Q: What surface does this 84-residue minibinder cover on its target, an ArsR family DNA-binding transcriptional regulator from Erysipelotrichales?
Target sequence: MQMSFPHIHGHQDDEILDHIANIDDFQIVAKRFDLLSDTTRLKIFWILCHREKCVLELSKMMQITSAAISHHLKALKEAGLILARREKKEVYYQVAESKETKFLHDMIEDLLNIACPGETEQ
Starting binder: NNLSEEDLRIQEKVVKLLESKLDELVEYFKEEGMSEEFIEATKAIGNFFIEKVKEAKTKEEIFTYALGFAAGMLAMLQLARKLQ

A: It covers a largely helical, hydrophobic surface edged with charges. The target's Val29, Phe33 and Leu36 form one stretch, and its Phe103, Met107, Leu111 and Ile114 another, with Arg32, Glu100 and Asp110 alongside. The binder meets them mainly with its first and third helices. All structures and binding outcomes here are computed, not measured.

Q: The binder's Leu67, in helix 3, only grazes the target's Leu36 and Leu42. What does L67I do to affinity?

A: Nothing meaningful; predicted affinity holds steady, and the starting design stays. Ile67 rests against the target's Leu36 and the binder shifts position, but the closer contact brings no evident gain in this setting.

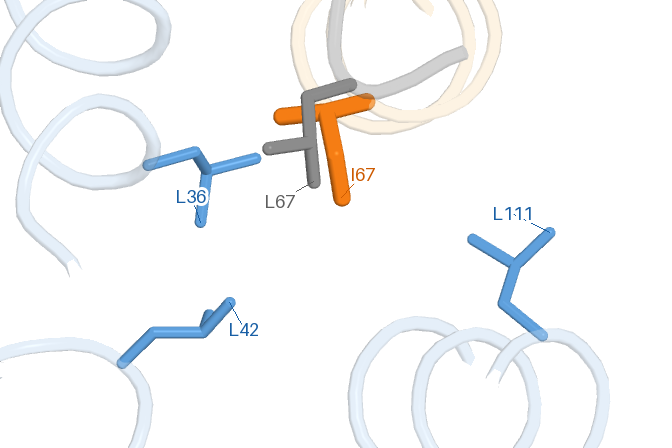
L67I near the target's Leu36, Leu42 and Leu111, with the old side chain gray, the new one orange and target residues blue. In every panel, a dashed line is a polar contact in that particular model; the discussion ignores those that don't recur across predictions.

Q: Also in helix 3, Thr64 has no lasting target contact, while Leu79 lies against the target's Ile20. How does T64F with L79K compare with the starting design?

A: It probably outperforms it, and becomes the best design so far. In a shifted pose, Phe64 meets the target's Phe33, and Lys79 forms a salt bridge with the target's Asp25. Aromatic packing and charge pairing could both help, and this mutant cannot separate them.

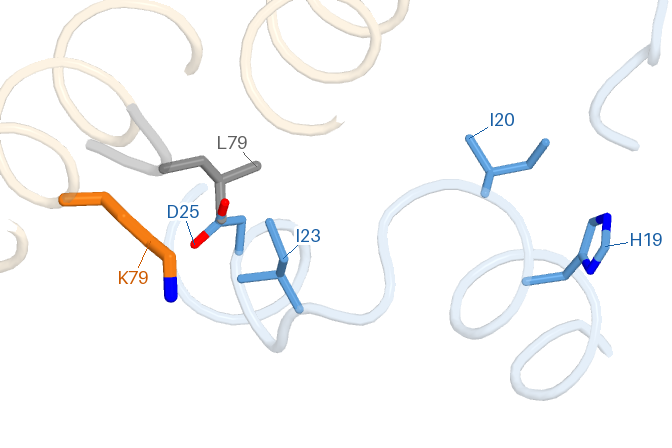
L79K with the target's His19, Ile20, Ile23 and Asp25.

Q: The binder's Ala70, in helix 3, brushes the target's Leu36, Phe103 and Met107. Does the A70E mutant bind more tightly?

A: No; predicted binding is far weaker, and the substitution is dropped. No reliable pose emerges. A larger, charged side chain probably cannot be buried among these hydrophobic neighbours.

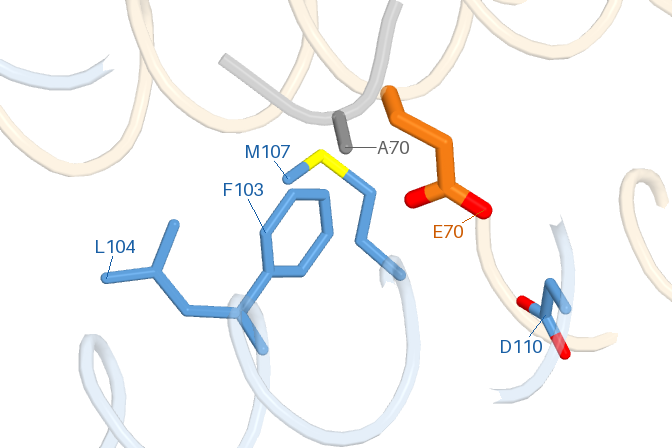
A70E with the target's Phe103, Leu104, Met107 and Asp110.

Q: Gln78, in binder helix 3, hydrogen bonds to the target's Arg32 and touches its Glu100. What is the net effect of Q78W?

A: No net effect is predicted, so glutamine stays. Trp78 leans on the target's Ile28 instead, and the hydrophobic contact may roughly repay the lost hydrogen bond.

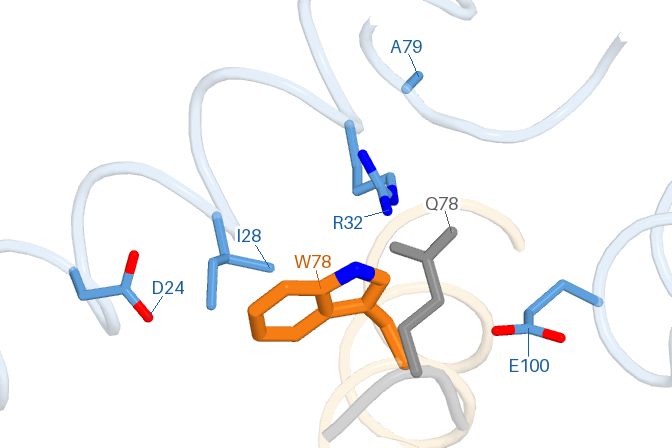
Q78W with the target's Ile28, Arg32, Ala79 and Glu100.

Q: Ala75, in the same helix, sits against the target's Val29. Following A75F, how does the binder compare?

A: It is predicted to bind worse, so alanine is kept. Phe75 reaches the target's Ile20 and Asp25 as well as Val29, and the binder's Met76 picks up Ile20. But the pose moves, suggesting that the ring makes room by displacing the binder from a better fit.

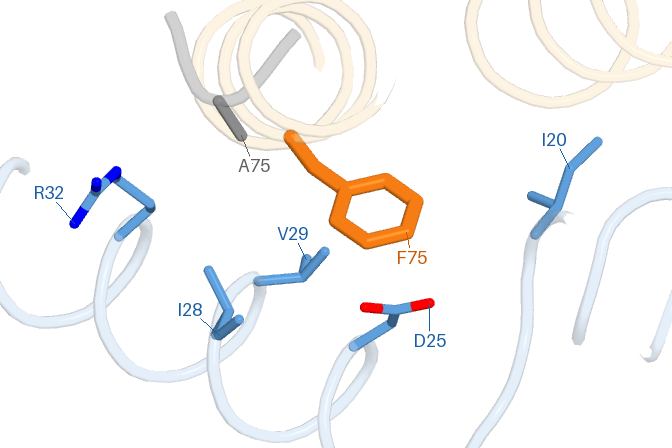
A75F with the target's Ile20, Asp25, Ile28 and Val29.

Q: With Phe64 and Lys79 in place, the binder's Leu67 makes only glancing contact with the target's Phe33, Leu36 and Leu42. What does L67I do to affinity here?

A: It raises predicted affinity, giving a new best design so far. Ile67 settles against the target's Phe33 and Leu36. The binder's Leu74 also gains the target's Leu81, while its Leu77 leaves the target's Lys99. This substitution was neutral earlier, so the branched shape of isoleucine seems to pay only in the setting that T64F and L79K create.

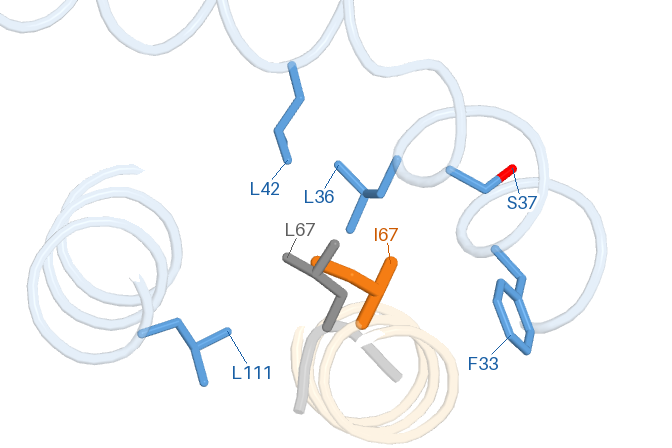
L67I with the target's Phe33, Leu36, Ser37 and Leu42.

Q: Lys13, in binder helix 1, lies against the target's Ile114. How does K13Q measure up to the best design so far?

A: It probably matches it, and is not adopted. Gln13 touches Ile114 too, so the contact likely depends on the side chain's carbon stem more than its charge.

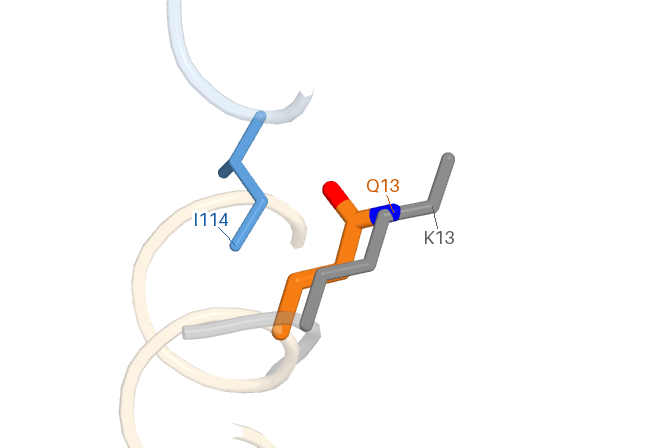
K13Q beside the target's Ile114.

Q: In helix 3, Leu74 touches the target's Arg32, Leu81 and Glu100, and Ala75 its Val29. The binder's Lys79 and Arg81 form salt bridges with Asp25 and Glu100. Does combining L74M, A75V, K79L and R81K tighten binding?

A: No; binding is computed to be much weaker, and none is kept. Met74 adds the target's Leu36, Phe103 and Leu104, and Val75 adds Arg32, but Leu79 and Lys81 hold no steady contact. The pose shifts, taking the binder's Phe64 off Phe33 and swapping Gln78's hydrogen bonds to Arg32 and the target's Ala79 backbone for one to Glu100. The binder's Lys82 takes over Asp25. The new contacts apparently fail to replace the old, though no single substitution can be blamed.

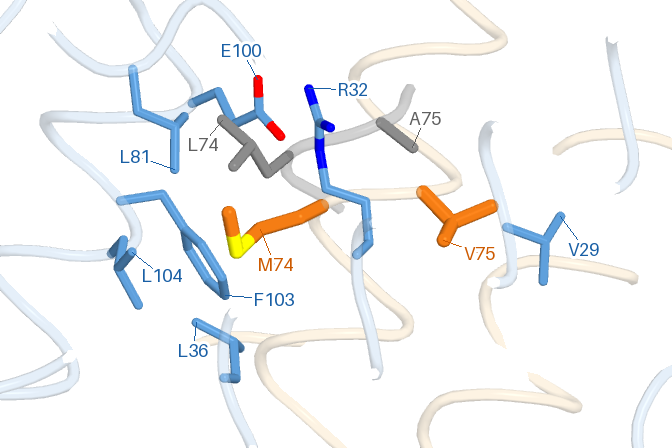
L74M and A75V with the target's Val29, Arg32, Leu36, Glu100 and Phe103.

Q: Ala44, in helix 2, skims the target's Ile16. In helix 3, Ile67 contacts the target's Phe33 and Leu36, Phe69 its Met107, and Met73 its Phe103. What is the net effect of A44R, I67V, F69H and M73T?

A: A large predicted loss, so all are discarded. The mutant has no dependable placement on the target. Making the helix 3 side chains smaller or more polar plausibly undermines the hydrophobic core of the interface, though the arginine could also contribute.

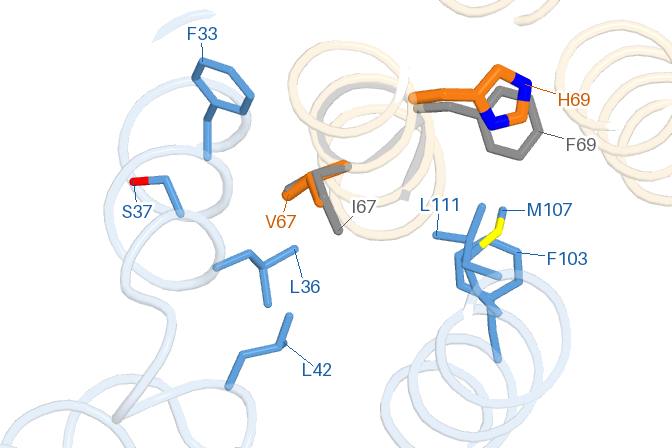
I67V and F69H with the target's Phe33, Leu36, Phe103 and Met107.

Q: Ala71, midway along binder helix 3, nestles against the target's Arg32 and Phe33. How does the binder fare after A71P?

A: It is expected to bind far worse, and alanine remains. The bound pose becomes uncertain. Proline lacks the backbone hydrogen a helix needs, so it probably distorts the binder's main contact helix.

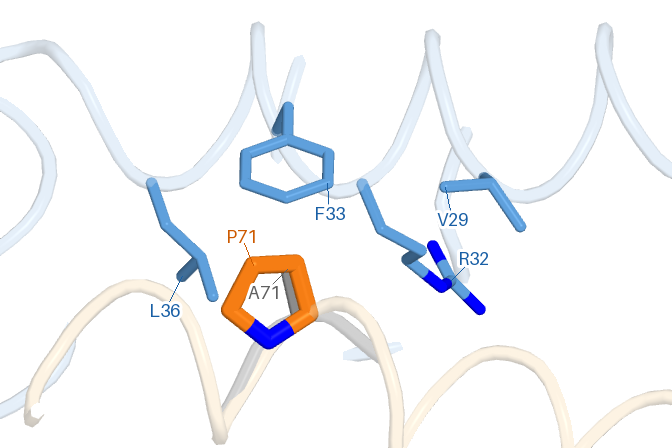
A71P with the target's Val29, Arg32, Phe33 and Leu36.

Q: The binder's Ile67 rests on the target's Phe33 and Leu36, and its Phe69 on Met107. What do I67L and F69L together do to affinity?

A: They lower it sharply in the prediction, and are rejected. Both leucines only graze the target. The binder's Leu25, Phe49 and Leu74 also lose the target's Phe103, Phe33 and Leu81, respectively. Shape evidently matters as well as hydrophobicity. Undoing L67I likely explains part of the loss, but F69L is not tested alone.

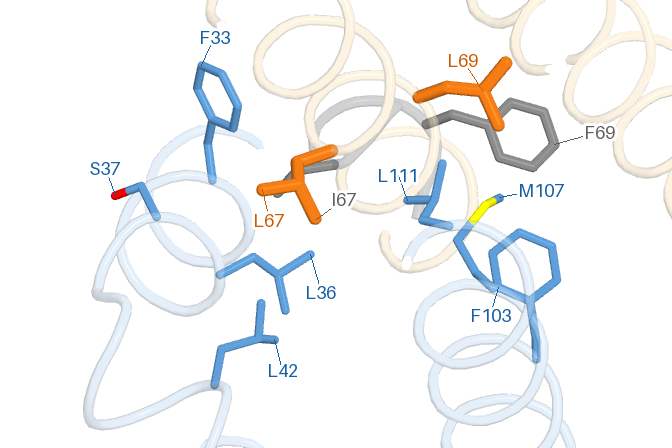
I67L and F69L with the target's Phe33, Leu36, Phe103 and Met107.

Q: The binder's Asn1, at its tip, and Leu8 and Ser20, in helix 1, make no regular target contact. Leu25, in that helix, touches the target's Phe103. How does a mutant with N1S, L8K, S20K and L25V compare?

A: It probably outperforms the best design so far, and takes its place. Ser1, Lys8 and Lys20 stay clear of the target. Val25 keeps Phe103, which the binder's Lys21 now reaches too, and its Ala75 gains the target's Ile28. The smaller valine may let helix 1 sit closer, but the credit belongs to the group.

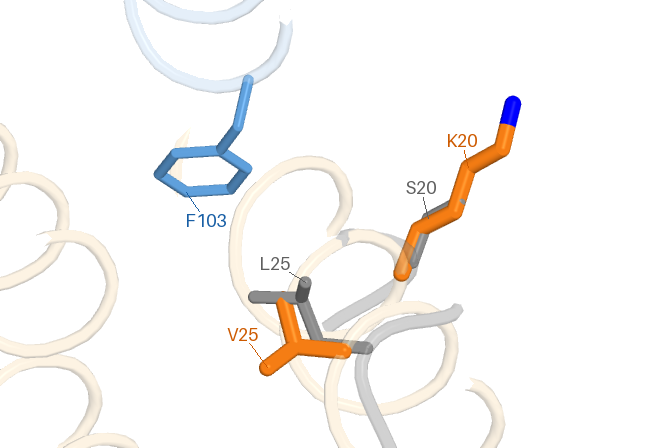
L25V and S20K, with the target's Phe103.

Q: Thr58 lies in a binder loop, with no persistent target contact. Does the T58S mutant bind more tightly?

A: No, predicted binding is essentially unchanged, and threonine stays. Ser58 is likewise off the interface, where such a mild change would be expected to matter little.

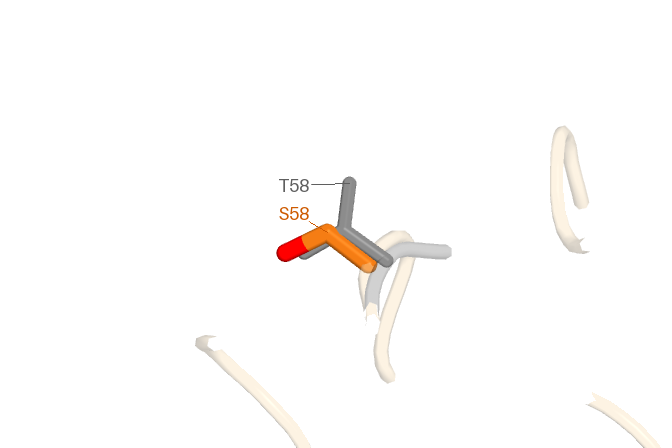
T58S, with no target residue close enough to draw.

Q: In binder helix 1, Lys13 touches the target's Ile114, while Glu19 has no regular partner on the target. What is the net effect of K13Q with E19Q?

A: None is predicted, and neither is carried forward. Gln13 keeps Ile114 and Gln19 stays out of contact, so neither charge appears important to the interface.

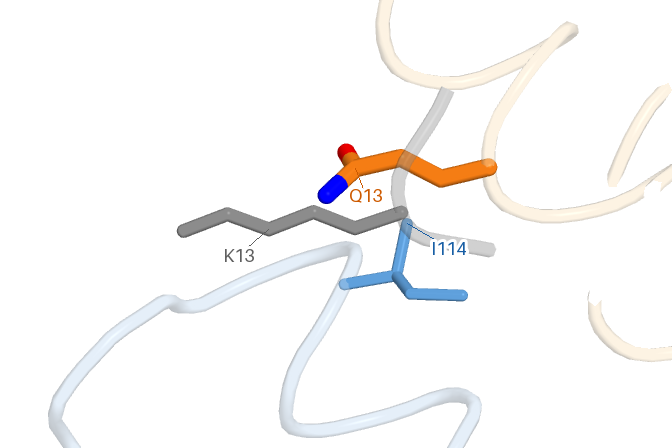
K13Q next to the target's Ile114.

Q: The binder's Val25 contacts the target's Phe103, Phe64 its Phe33, and Ile67 both Phe33 and Leu36, while Lys79 pairs with the target's Asp25. Following V25L, F64Y, I67L and K79E, how does binding compare?

A: It is modelled as worse, so the set is dropped. Leu25 and Tyr64 keep their partners, but the binder's Lys21 loses Phe103, and Leu67 trades Phe33 and Leu36 for the target's Leu42. Glu79 cannot pair with the acidic Asp25 and merely brushes the target's Ile28. The lost packing and lost salt bridge are both plausible causes.

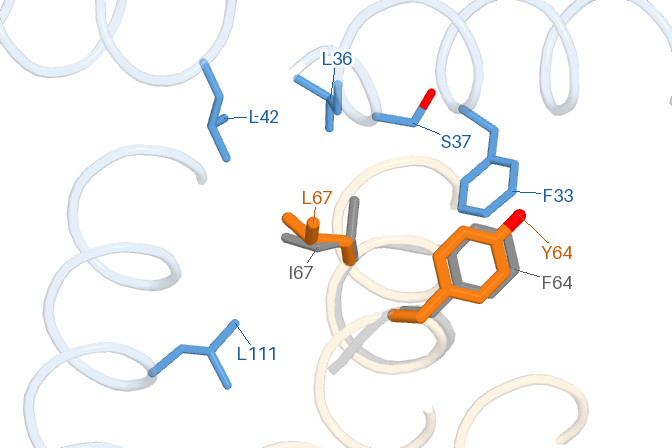
I67L and F64Y with the target's Phe33, Leu36 and Leu42.

Q: The binder's Lys13 still meets the target's Ile114. What does K13Q alone do to the affinity of the current design?

A: Nothing meaningful is predicted, and lysine stays. Gln13 again preserves the contact, suggesting that either side chain serves.

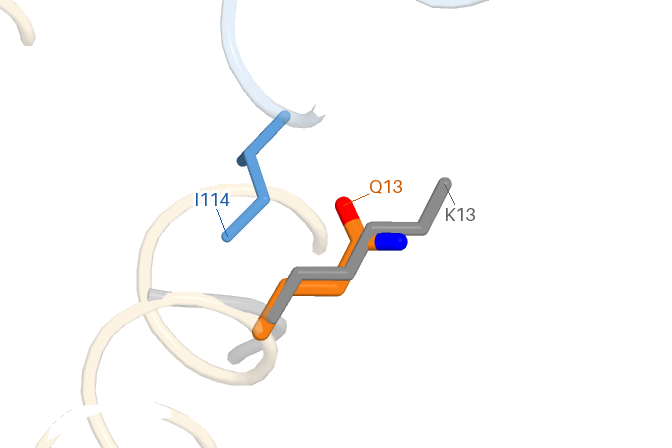
K13Q and the target's Ile114.

Q: The binder's Ala75 now lies against both Ile28 and Val29 of the target. How does A75F compare in this setting?

A: It probably underperforms by a wide margin, and is not kept. Phe75 retains those neighbours and adds the target's Asp25. As before, added contact comes with poorer predicted binding, probably because the space is too tight for a ring.

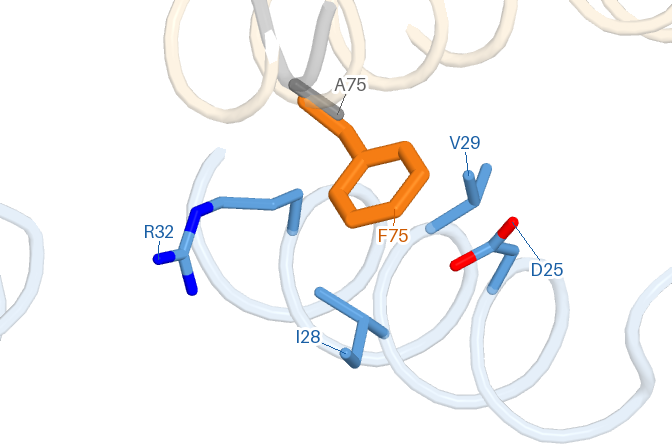
A75F with the target's Asp25, Ile28, Val29 and Arg32.

Q: In helix 3, Gly68 lightly touches the target's Phe33. Gln78 hydrogen bonds to the target's Arg32 and Ala79 backbone, and lies against its Glu100. Does G68L with Q78D bind more tightly?

A: No; predicted binding is far weaker, and both are dropped. Leu68 presses on Phe33, which the binder's Phe49 loses. Asp78 forms a salt bridge with Arg32 but puts a negative charge near Glu100. The binder's Leu74 leaves the target's Leu81 and gains Leu36, Phe103 and Leu104. Crowding, repulsion or both could be responsible.

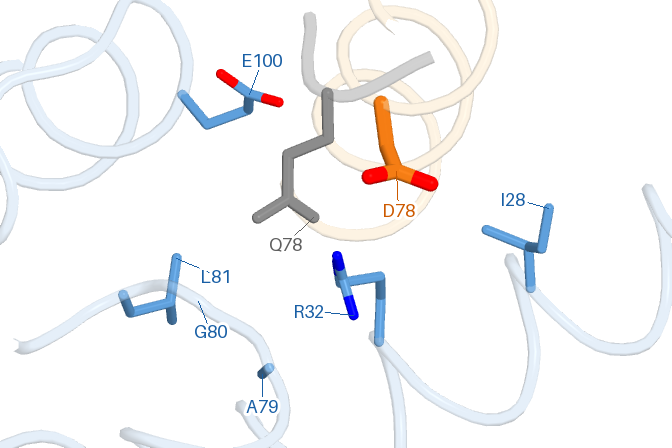
Q78D with the target's Arg32, Ala79 and Glu100.

Q: Leu17, in helix 1, rests on the target's Asp110, Leu111 and Ile114. Arg81, in helix 3, forms a salt bridge with the target's Glu100. What is the net effect of L17Y with R81W?

A: A net loss in predicted binding, so neither is retained. Tyr17 adds the target's Met107 and a hydrogen bond to Asp110, but the binder's Leu18 loses Met107 and its Lys21 loses the salt bridge to Asp110. Trp81 lies against the target's Lys99, without the Glu100 pairing. The binder's Ile67 gains the target's Leu42, yet the lost charge pairs may outweigh these additions.

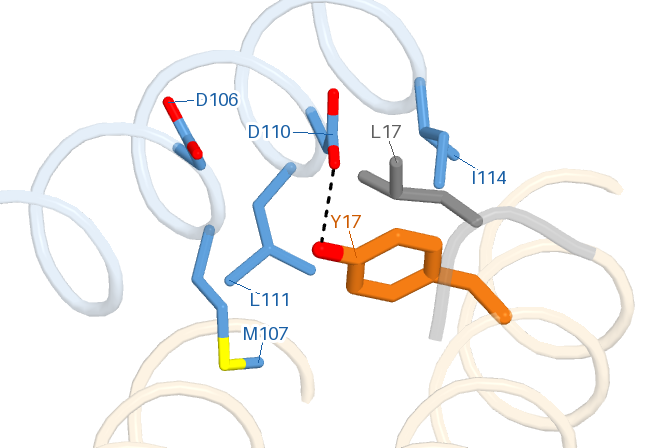
L17Y with the target's Met107, Asp110, Leu111 and Ile114.

Q: Which design is best overall?

A: The one carrying T64F, L79K, L67I, N1S, L8K, S20K and L25V. It is predicted to bind far better than the starting design, with a confidently modelled interface.
Final sequence: SNLSEEDKRIQEKVVKLLEKKLDEVVEYFKEEGMSEEFIEATKAIGNFFIEKVKEAKTKEEIFFYAIGFAAGMLAMLQKARKLQ

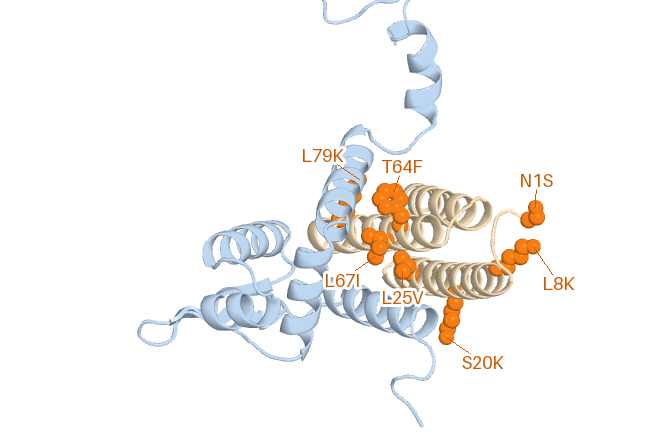
The final complex, with the target pale blue, the binder pale orange and side chains that differ from the start as orange spheres.

Q: What does this target want from a binder?

A: The predictions favor closely fitted hydrophobic side chains. The binder's Phe49, Phe64 and Ile67 gather around the target's Phe33, with isoleucine preferred to leucine once Phe64 and Lys79 are present. The binder's Val25, Met73 and Leu77 cover the target's Phe103, its Leu18 and Phe69 cover Met107, and its Val14, Leu17 and Phe63 cover Leu111.

At the rim, they favor positive binder residues facing the target's acids: Lys21 with Asp110, Lys79 with Asp25, and Arg81 with Glu100. That support comes from combined substitutions, so each pair's worth is uncertain. Binder position 13 accepts lysine or glutamine, and position 78 glutamine or tryptophan.

They favor keeping alanine at binder positions 70, 71 and 75, and argue against a buried charge at 70, proline at 71 and a bulky ring at 75. Extra contacts that displace existing packing or salt bridges are best avoided.